# Side-chain swaps in a minibinder against a DUF6156 protein

The binder covers a patch of strands and neighbouring loops on a DUF6156 family protein from Methylovulum, where aromatic and small hydrophobic side chains lie among charged ones. The structures and binding effects described here may be plausible, but all are computed and none is measured.

Target sequence: MNDKPLMNDTTARYFLSYSSVKLPLKLVNEITEADLNYRNFYYRGYYDAAGQLLHCQKIVYNEEASEHHYRYDENGMLVWAQISEDDEVREIDL

Starting binder, 90 residues: DEQTAAERARAFAKQKENARDVYRVVKRRYQRLKNANYLIPDSNVEQMMAQYEELKEDADPSQMEQLQQILERLLPILNEELAALAARQQ

The binder meets this surface mainly through helix 1, with a little help from helix 3. Every swap is in the binder, and each variant is compared with the parent sequence, the best design up to that point.

## 1. R10L

What does R10L do in helix 1?

Prediction: The swap is predicted to stabilize the complex. R10 has no lasting contact, whereas leucine grazes target V21, perhaps suiting that nonpolar spot better. Binder R24 stops resting against target E85. R10L joins the parent sequence.

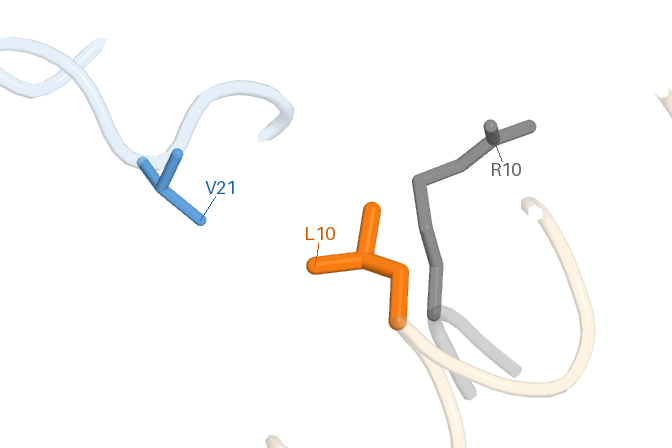
R10L beside target V21, with the old side chain gray, the new one orange and target residues blue. These views use one predicted model apiece and draw its polar contacts as dashes; a bond that most other predictions lack is treated as absent in the text.

## 2. N18Y and L75Y

How do N18Y in helix 1 and L75Y in helix 3 fare together?

Prediction: Predicted binding is much weaker, with no reliable placement of the binder. N18 normally lies against target F41 and hydrogen-bonds to target K58, while L75 touches target Y61. Either new ring might crowd its site. Both swaps are dropped.

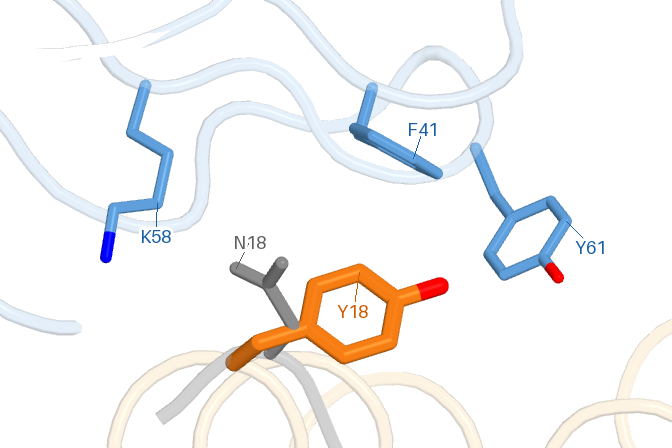
N18Y with target F41, K58 and Y61.

## 3. V22N and R29P

What follows from V22N and R29P in helix 1?

Prediction: The pair is predicted to destabilize the complex greatly, leaving its arrangement uncertain. V22 normally contacts target F41 and Y61; R29 hydrogen-bonds to the target's Y61 backbone and forms a salt bridge with its E63. Proline cannot replace those bonds and may distort the helix, though the two effects are not separated. Neither is kept.

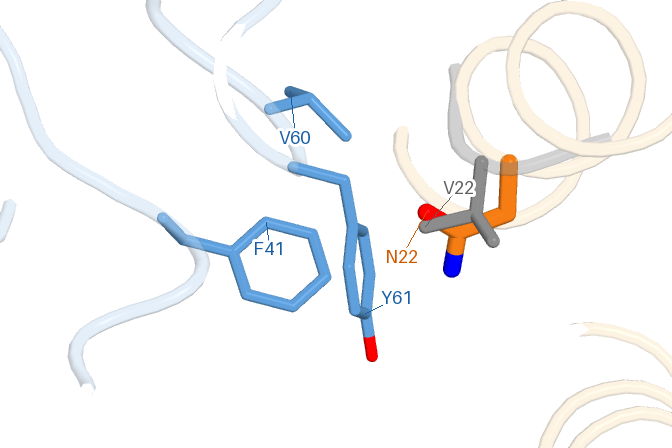
V22N, laid onto the parent's pose, with target F41, V60 and Y61.

## 4. D21N

What happens when D21N removes a charge from helix 1?

Prediction: Predicted binding is far weaker, and no dependable pose emerges. D21 pairs with target K58 and nestles against target V60 and A65. Asparagine is similar in size, so the charge probably matters, despite the like charge of target E85 nearby. D21 stays.

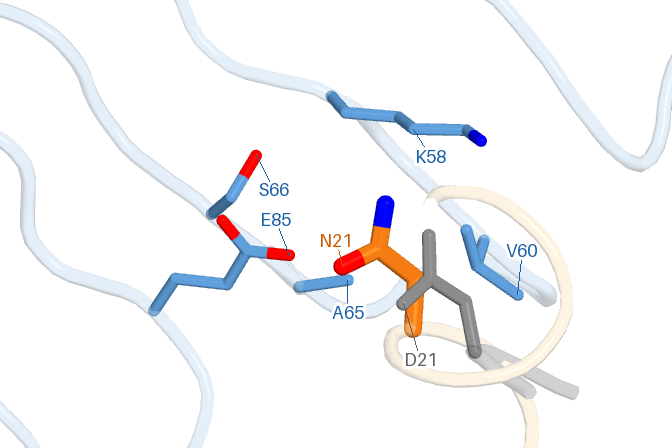
D21N among target K58, V60, A65, S66 and E85.

## 5. N18D

And when N18D adds a charge to helix 1?

Prediction: Predicted binding is about the same. Aspartate still touches target F41 and turns the hydrogen bond with target K58 into a salt bridge. Binder E17 loses its own bridge to that lysine, so one partner may simply replace another. The parent sequence stands.

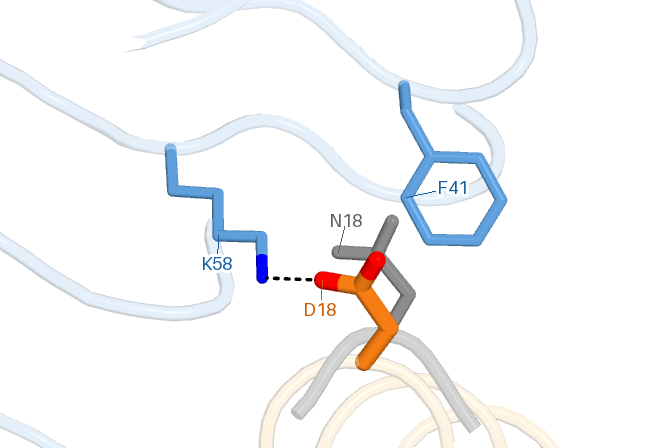
N18D with target F41 and K58.

## 6. A13Q and K14Q

What do A13Q and K14Q do in helix 1?

Prediction: Predicted binding is stronger. Q13 brushes target Y18, where alanine has no steady partner. Q14, like lysine, lies against that tyrosine and hydrogen-bonds to its backbone, while binder E17 loses its bridge to target K58. These shifts neither clearly explain the gain nor single out a swap. Both are carried forward.

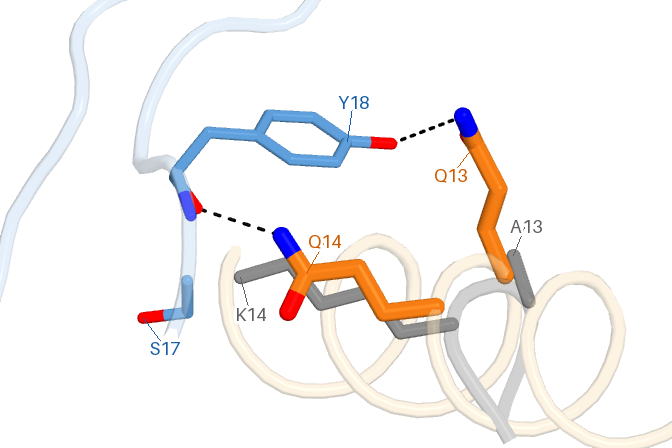
K14Q and A13Q near target S17 and Y18.

## 7. E17K and V22N

How does helix 1 respond to E17K with V22N?

Prediction: The pair is predicted to destabilize the complex. K17 gives up the hydrogen bond to target Y18 and pairs with target E85, but sits near the like charge of target K58. N22 touches target V60 and Y61, losing F41. Binder D21 also slips off target V60 and A65, and binder R24 trades target E85 for D87. Either swap could be responsible, and neither is kept.

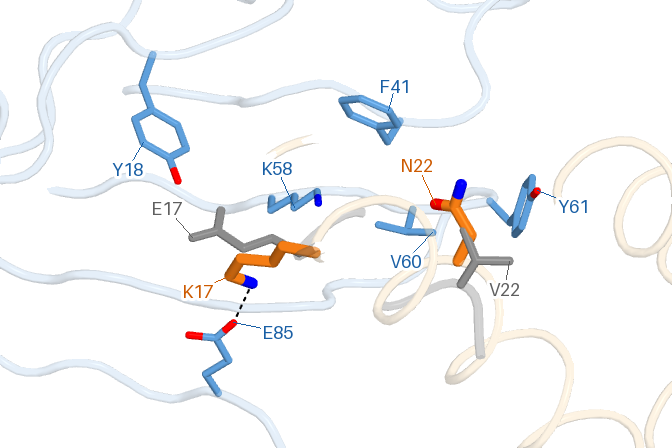
V22N and E17K with target Y18, F41, K58, Y61 and E85.

## 8. E17Q

What does E17Q, a neutral amide in helix 1, do alone?

Prediction: Predicted binding is much weaker. Glutamine hydrogen-bonds to target E85 instead of Y18. Binder R20 and R24 lose their salt bridges to target E85, as does binder R32 to target E63. The acid may help hold this network in register, and E17 stays.

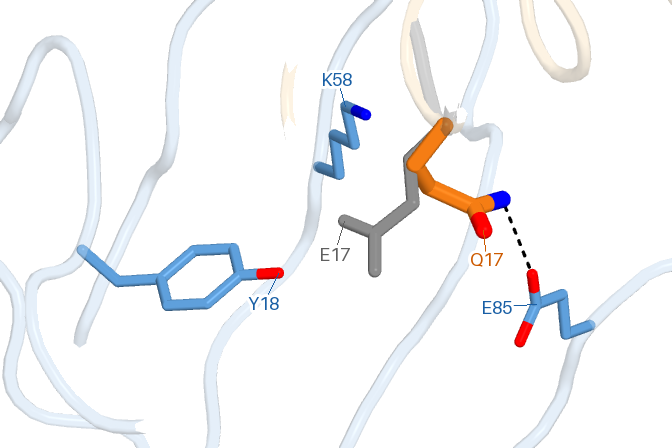
E17Q with target Y18, K58 and E85.

## 9. R28K and L75R

What comes of R28K in helix 1 with L75R in helix 3?

Prediction: The complex is predicted to be greatly destabilized. Yet K28 keeps the salt bridge to target E63, R75 preserves the contact with target Y61 and adds a hydrogen bond, and binder V25 gains target V60. The contacts do not explain the loss. Both swaps are dropped.

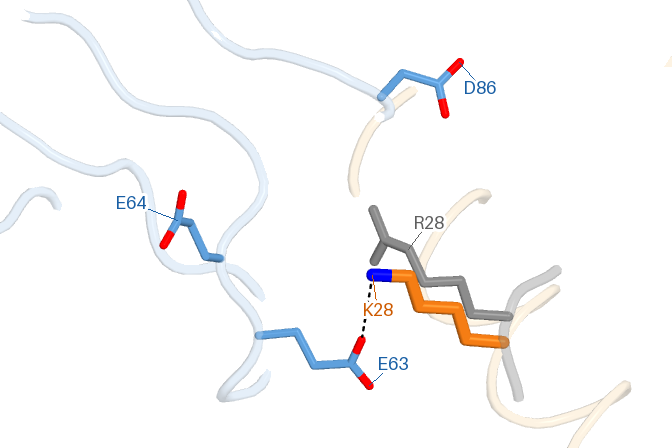
R28K near target E63, E64 and D86.

## 10. D21F

How does an aromatic ring fare in helix 1, as D21F?

Prediction: Predicted binding is far weaker. Phenylalanine keeps the contacts with target K58, V60 and A65 and extends to S66 and E85, but cannot form the salt bridge to K58. As with D21N, the missing charge is a likely cause. The aspartate remains.

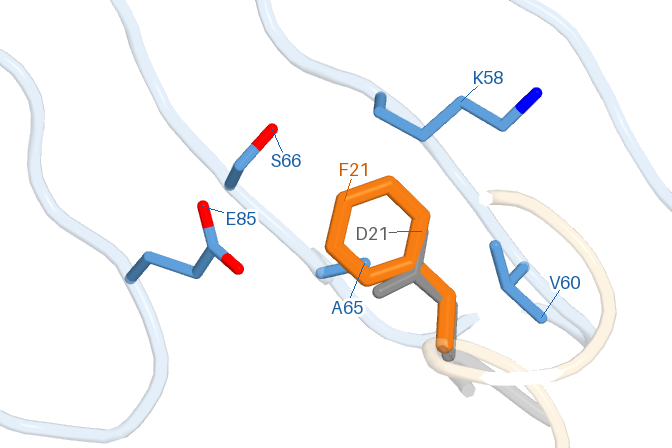
D21F among target K58, V60, A65, S66 and E85.

## 11. R24K and R29E

What is the effect of R24K and R29E in helix 1?

Prediction: Together they are predicted to destabilize the complex severely, and the binder has no trustworthy position. R24 normally pairs with target E85 and D86, and R29 with target E63. Lysine retains the charge while glutamate reverses it, making R29E the likelier cause. Neither is adopted.

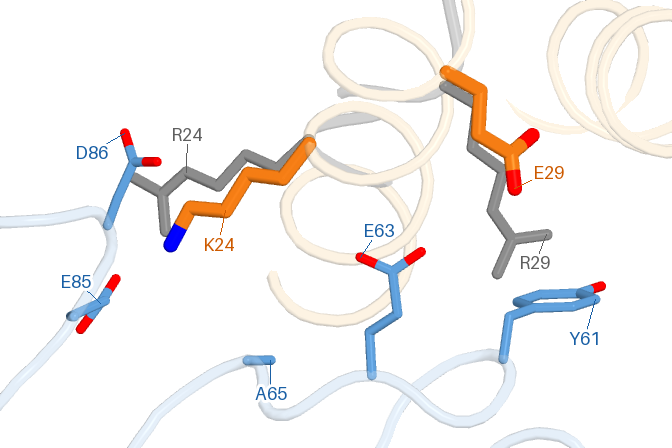
R29E and R24K, laid onto the parent's pose, with target Y61, E63, E85 and D86.

## 12. R29E

What does R29E do by itself?

Prediction: Predicted binding is again much weaker, with no reliable pose. Glutamate cannot donate arginine's hydrogen bond to the target's Y61 backbone and would probably repel its E63. This swap could account for the previous result, leaving R24K unresolved. R29 stays.

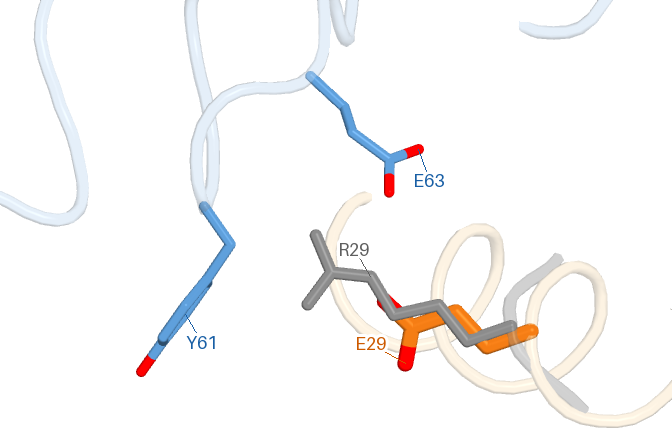
R29E, laid onto the parent's pose, with target Y61 and E63.

## 13. N18D and R24Q

How does N18D combine with R24Q in helix 1?

Prediction: The complex's predicted stability is essentially unchanged. D18 again touches target F41 and pairs with target K58. Q24 replaces the salt bridges to target E85 and D86 with a hydrogen bond to D86. Since N18D alone makes little difference, position 24 may not need its charge. The parent sequence is retained.

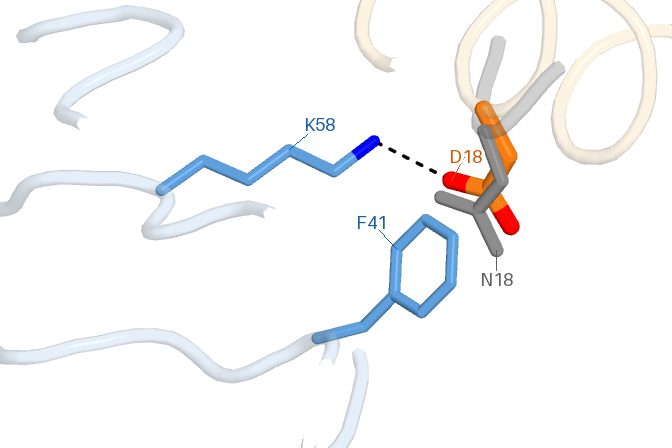
N18D beside target F41 and K58.

## 14. P76A

What does P76A do in helix 3?

Prediction: Predicted binding hardly moves. Neither residue holds a contact with the target. Binder R32 loses its salt bridge to target E63, suggesting that this bridge is dispensable. The swap is not kept.

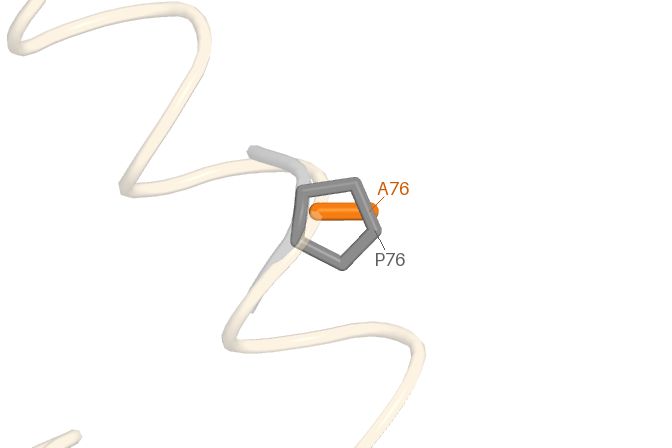
P76A, with no target residue close enough to draw.

## 15. E17D

What happens when E17D shortens an acid in helix 1?

Prediction: The swap is predicted to destabilize the complex. Aspartate only skims target Y18 and K58, without glutamate's hydrogen bond to Y18. Alongside E17Q, this suggests that both reach and charge count. E17 remains.

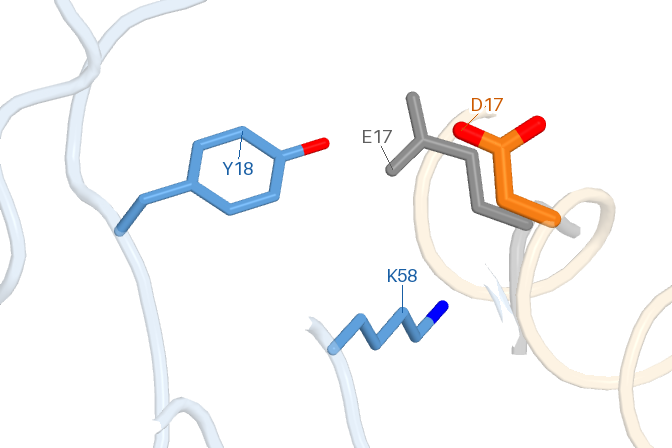
E17D with target Y18 and K58.

## 16. N18H

How does N18H fare in helix 1?

Prediction: Predicted binding is far weaker, although histidine preserves the contact with target F41 and the hydrogen bond to target K58. Target V60 loses binder D21 and gains binder V25. The ring may disturb the fit, consistent with compact aspartate being tolerated here. N18 stays.

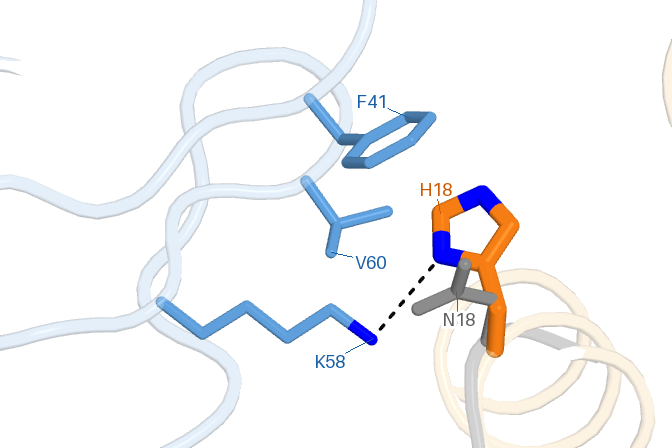
N18H with target F41, K58 and V60.

## 17. V25A

What follows when V25A trims a side chain in helix 1?

Prediction: The swap is predicted to destabilize the complex markedly. Valine rests against target E63, which alanine scarcely reaches. Binder R32 also loses its bridge to that glutamate, but it does so at little cost with P76A, so poorer packing is the likelier reason. V25 is retained.

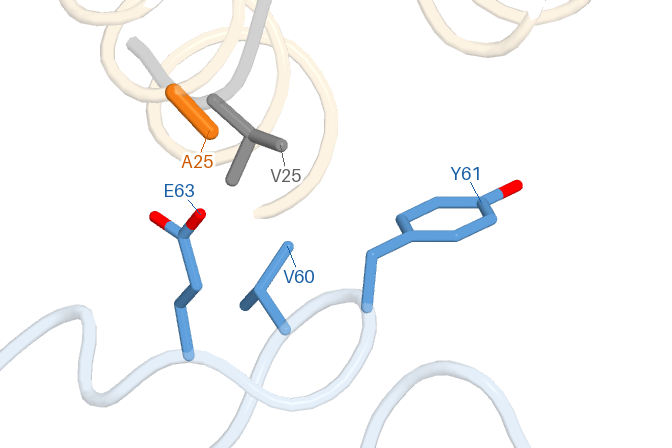
V25A with target V60, Y61 and E63.

## 18. Q13Y and Q47R

What do Q13Y in helix 1 and Q47R in helix 2 do?

Prediction: Predicted binding is stronger. Where glutamine brushes target Y18, tyrosine settles against target V21, and binder E17 regains its bridge to target K58. Position 47 has no lasting contact before or after. Covering the valine plausibly helps, though neither swap is tested alone. Both enter the parent sequence.

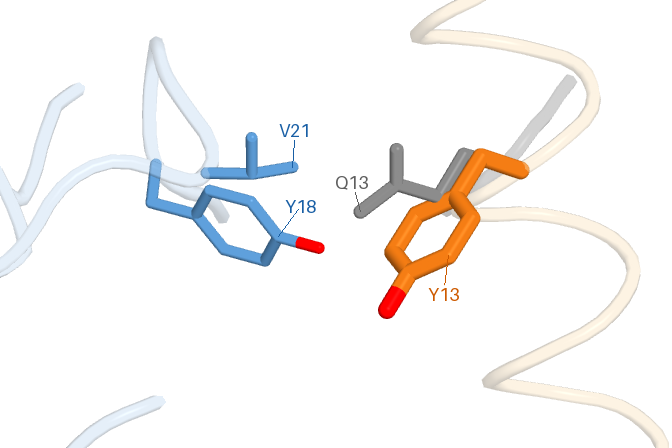
Q13Y with target Y18 and V21.

## 19. N37G

What is the effect of N37G, in a binder loop?

Prediction: The swap is predicted to stabilize the complex. Neither residue engages the target, but binder E72 in helix 3 now touches and hydrogen-bonds to target Y61. Glycine's backbone freedom may let the helices settle differently. N37G is kept.

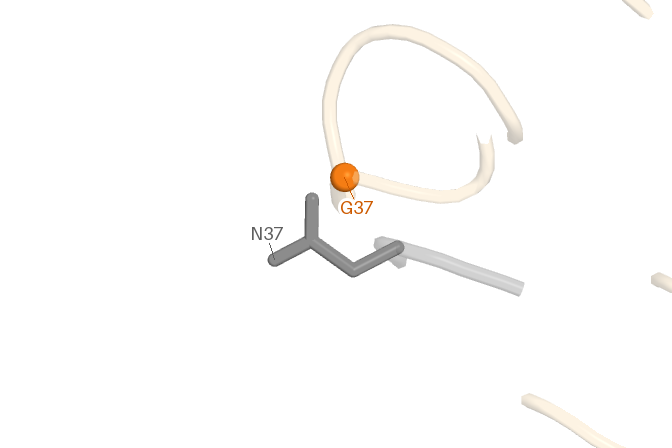
N37G, with no target residue near enough to show.

## What this target wants from a binder

The best design carries R10L, A13Y, K14Q, N37G and Q47R. Its interface is modelled with confidence, and its predicted binding is far stronger than the starting binder's.

Final sequence: DEQTAAERALAFYQQKENARDVYRVVKRRYQRLKNAGYLIPDSNVERMMAQYEELKEDADPSQMEQLQQILERLLPILNEELAALAARQQ

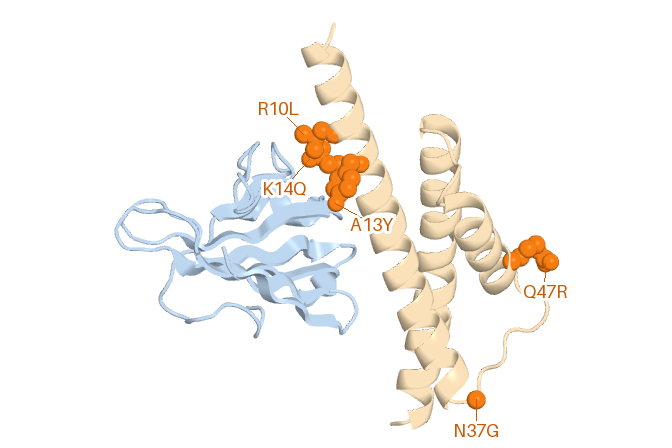
The final complex, with the target pale blue, the binder pale orange and side chains that differ from the start as orange spheres.

The predictions favor a helix 1 that matches the target's charges closely: glutamate at 17 reaching target Y18, aspartate at 21 pairing with target K58, and arginine at 29 engaging target E63 and the Y61 backbone. Position 18 suits a compact asparagine or aspartate between target F41 and K58, and position 25 suits valine against target V60 and E63. Binder V22, R28 and L75 are sensible to retain, though each is changed only in combination. The salt bridges of binder R24 and R32 appear more negotiable.

At the edge, the predictions favor leucine at 10 and, less certainly, tyrosine at 13 and glutamine at 14, along the target loop from S17 to V21. Glycine at 37 seems to help indirectly. They disfavor neutralizing 17 or 21, shortening 17 or 25, placing a ring at 18 and reversing the charge at 29.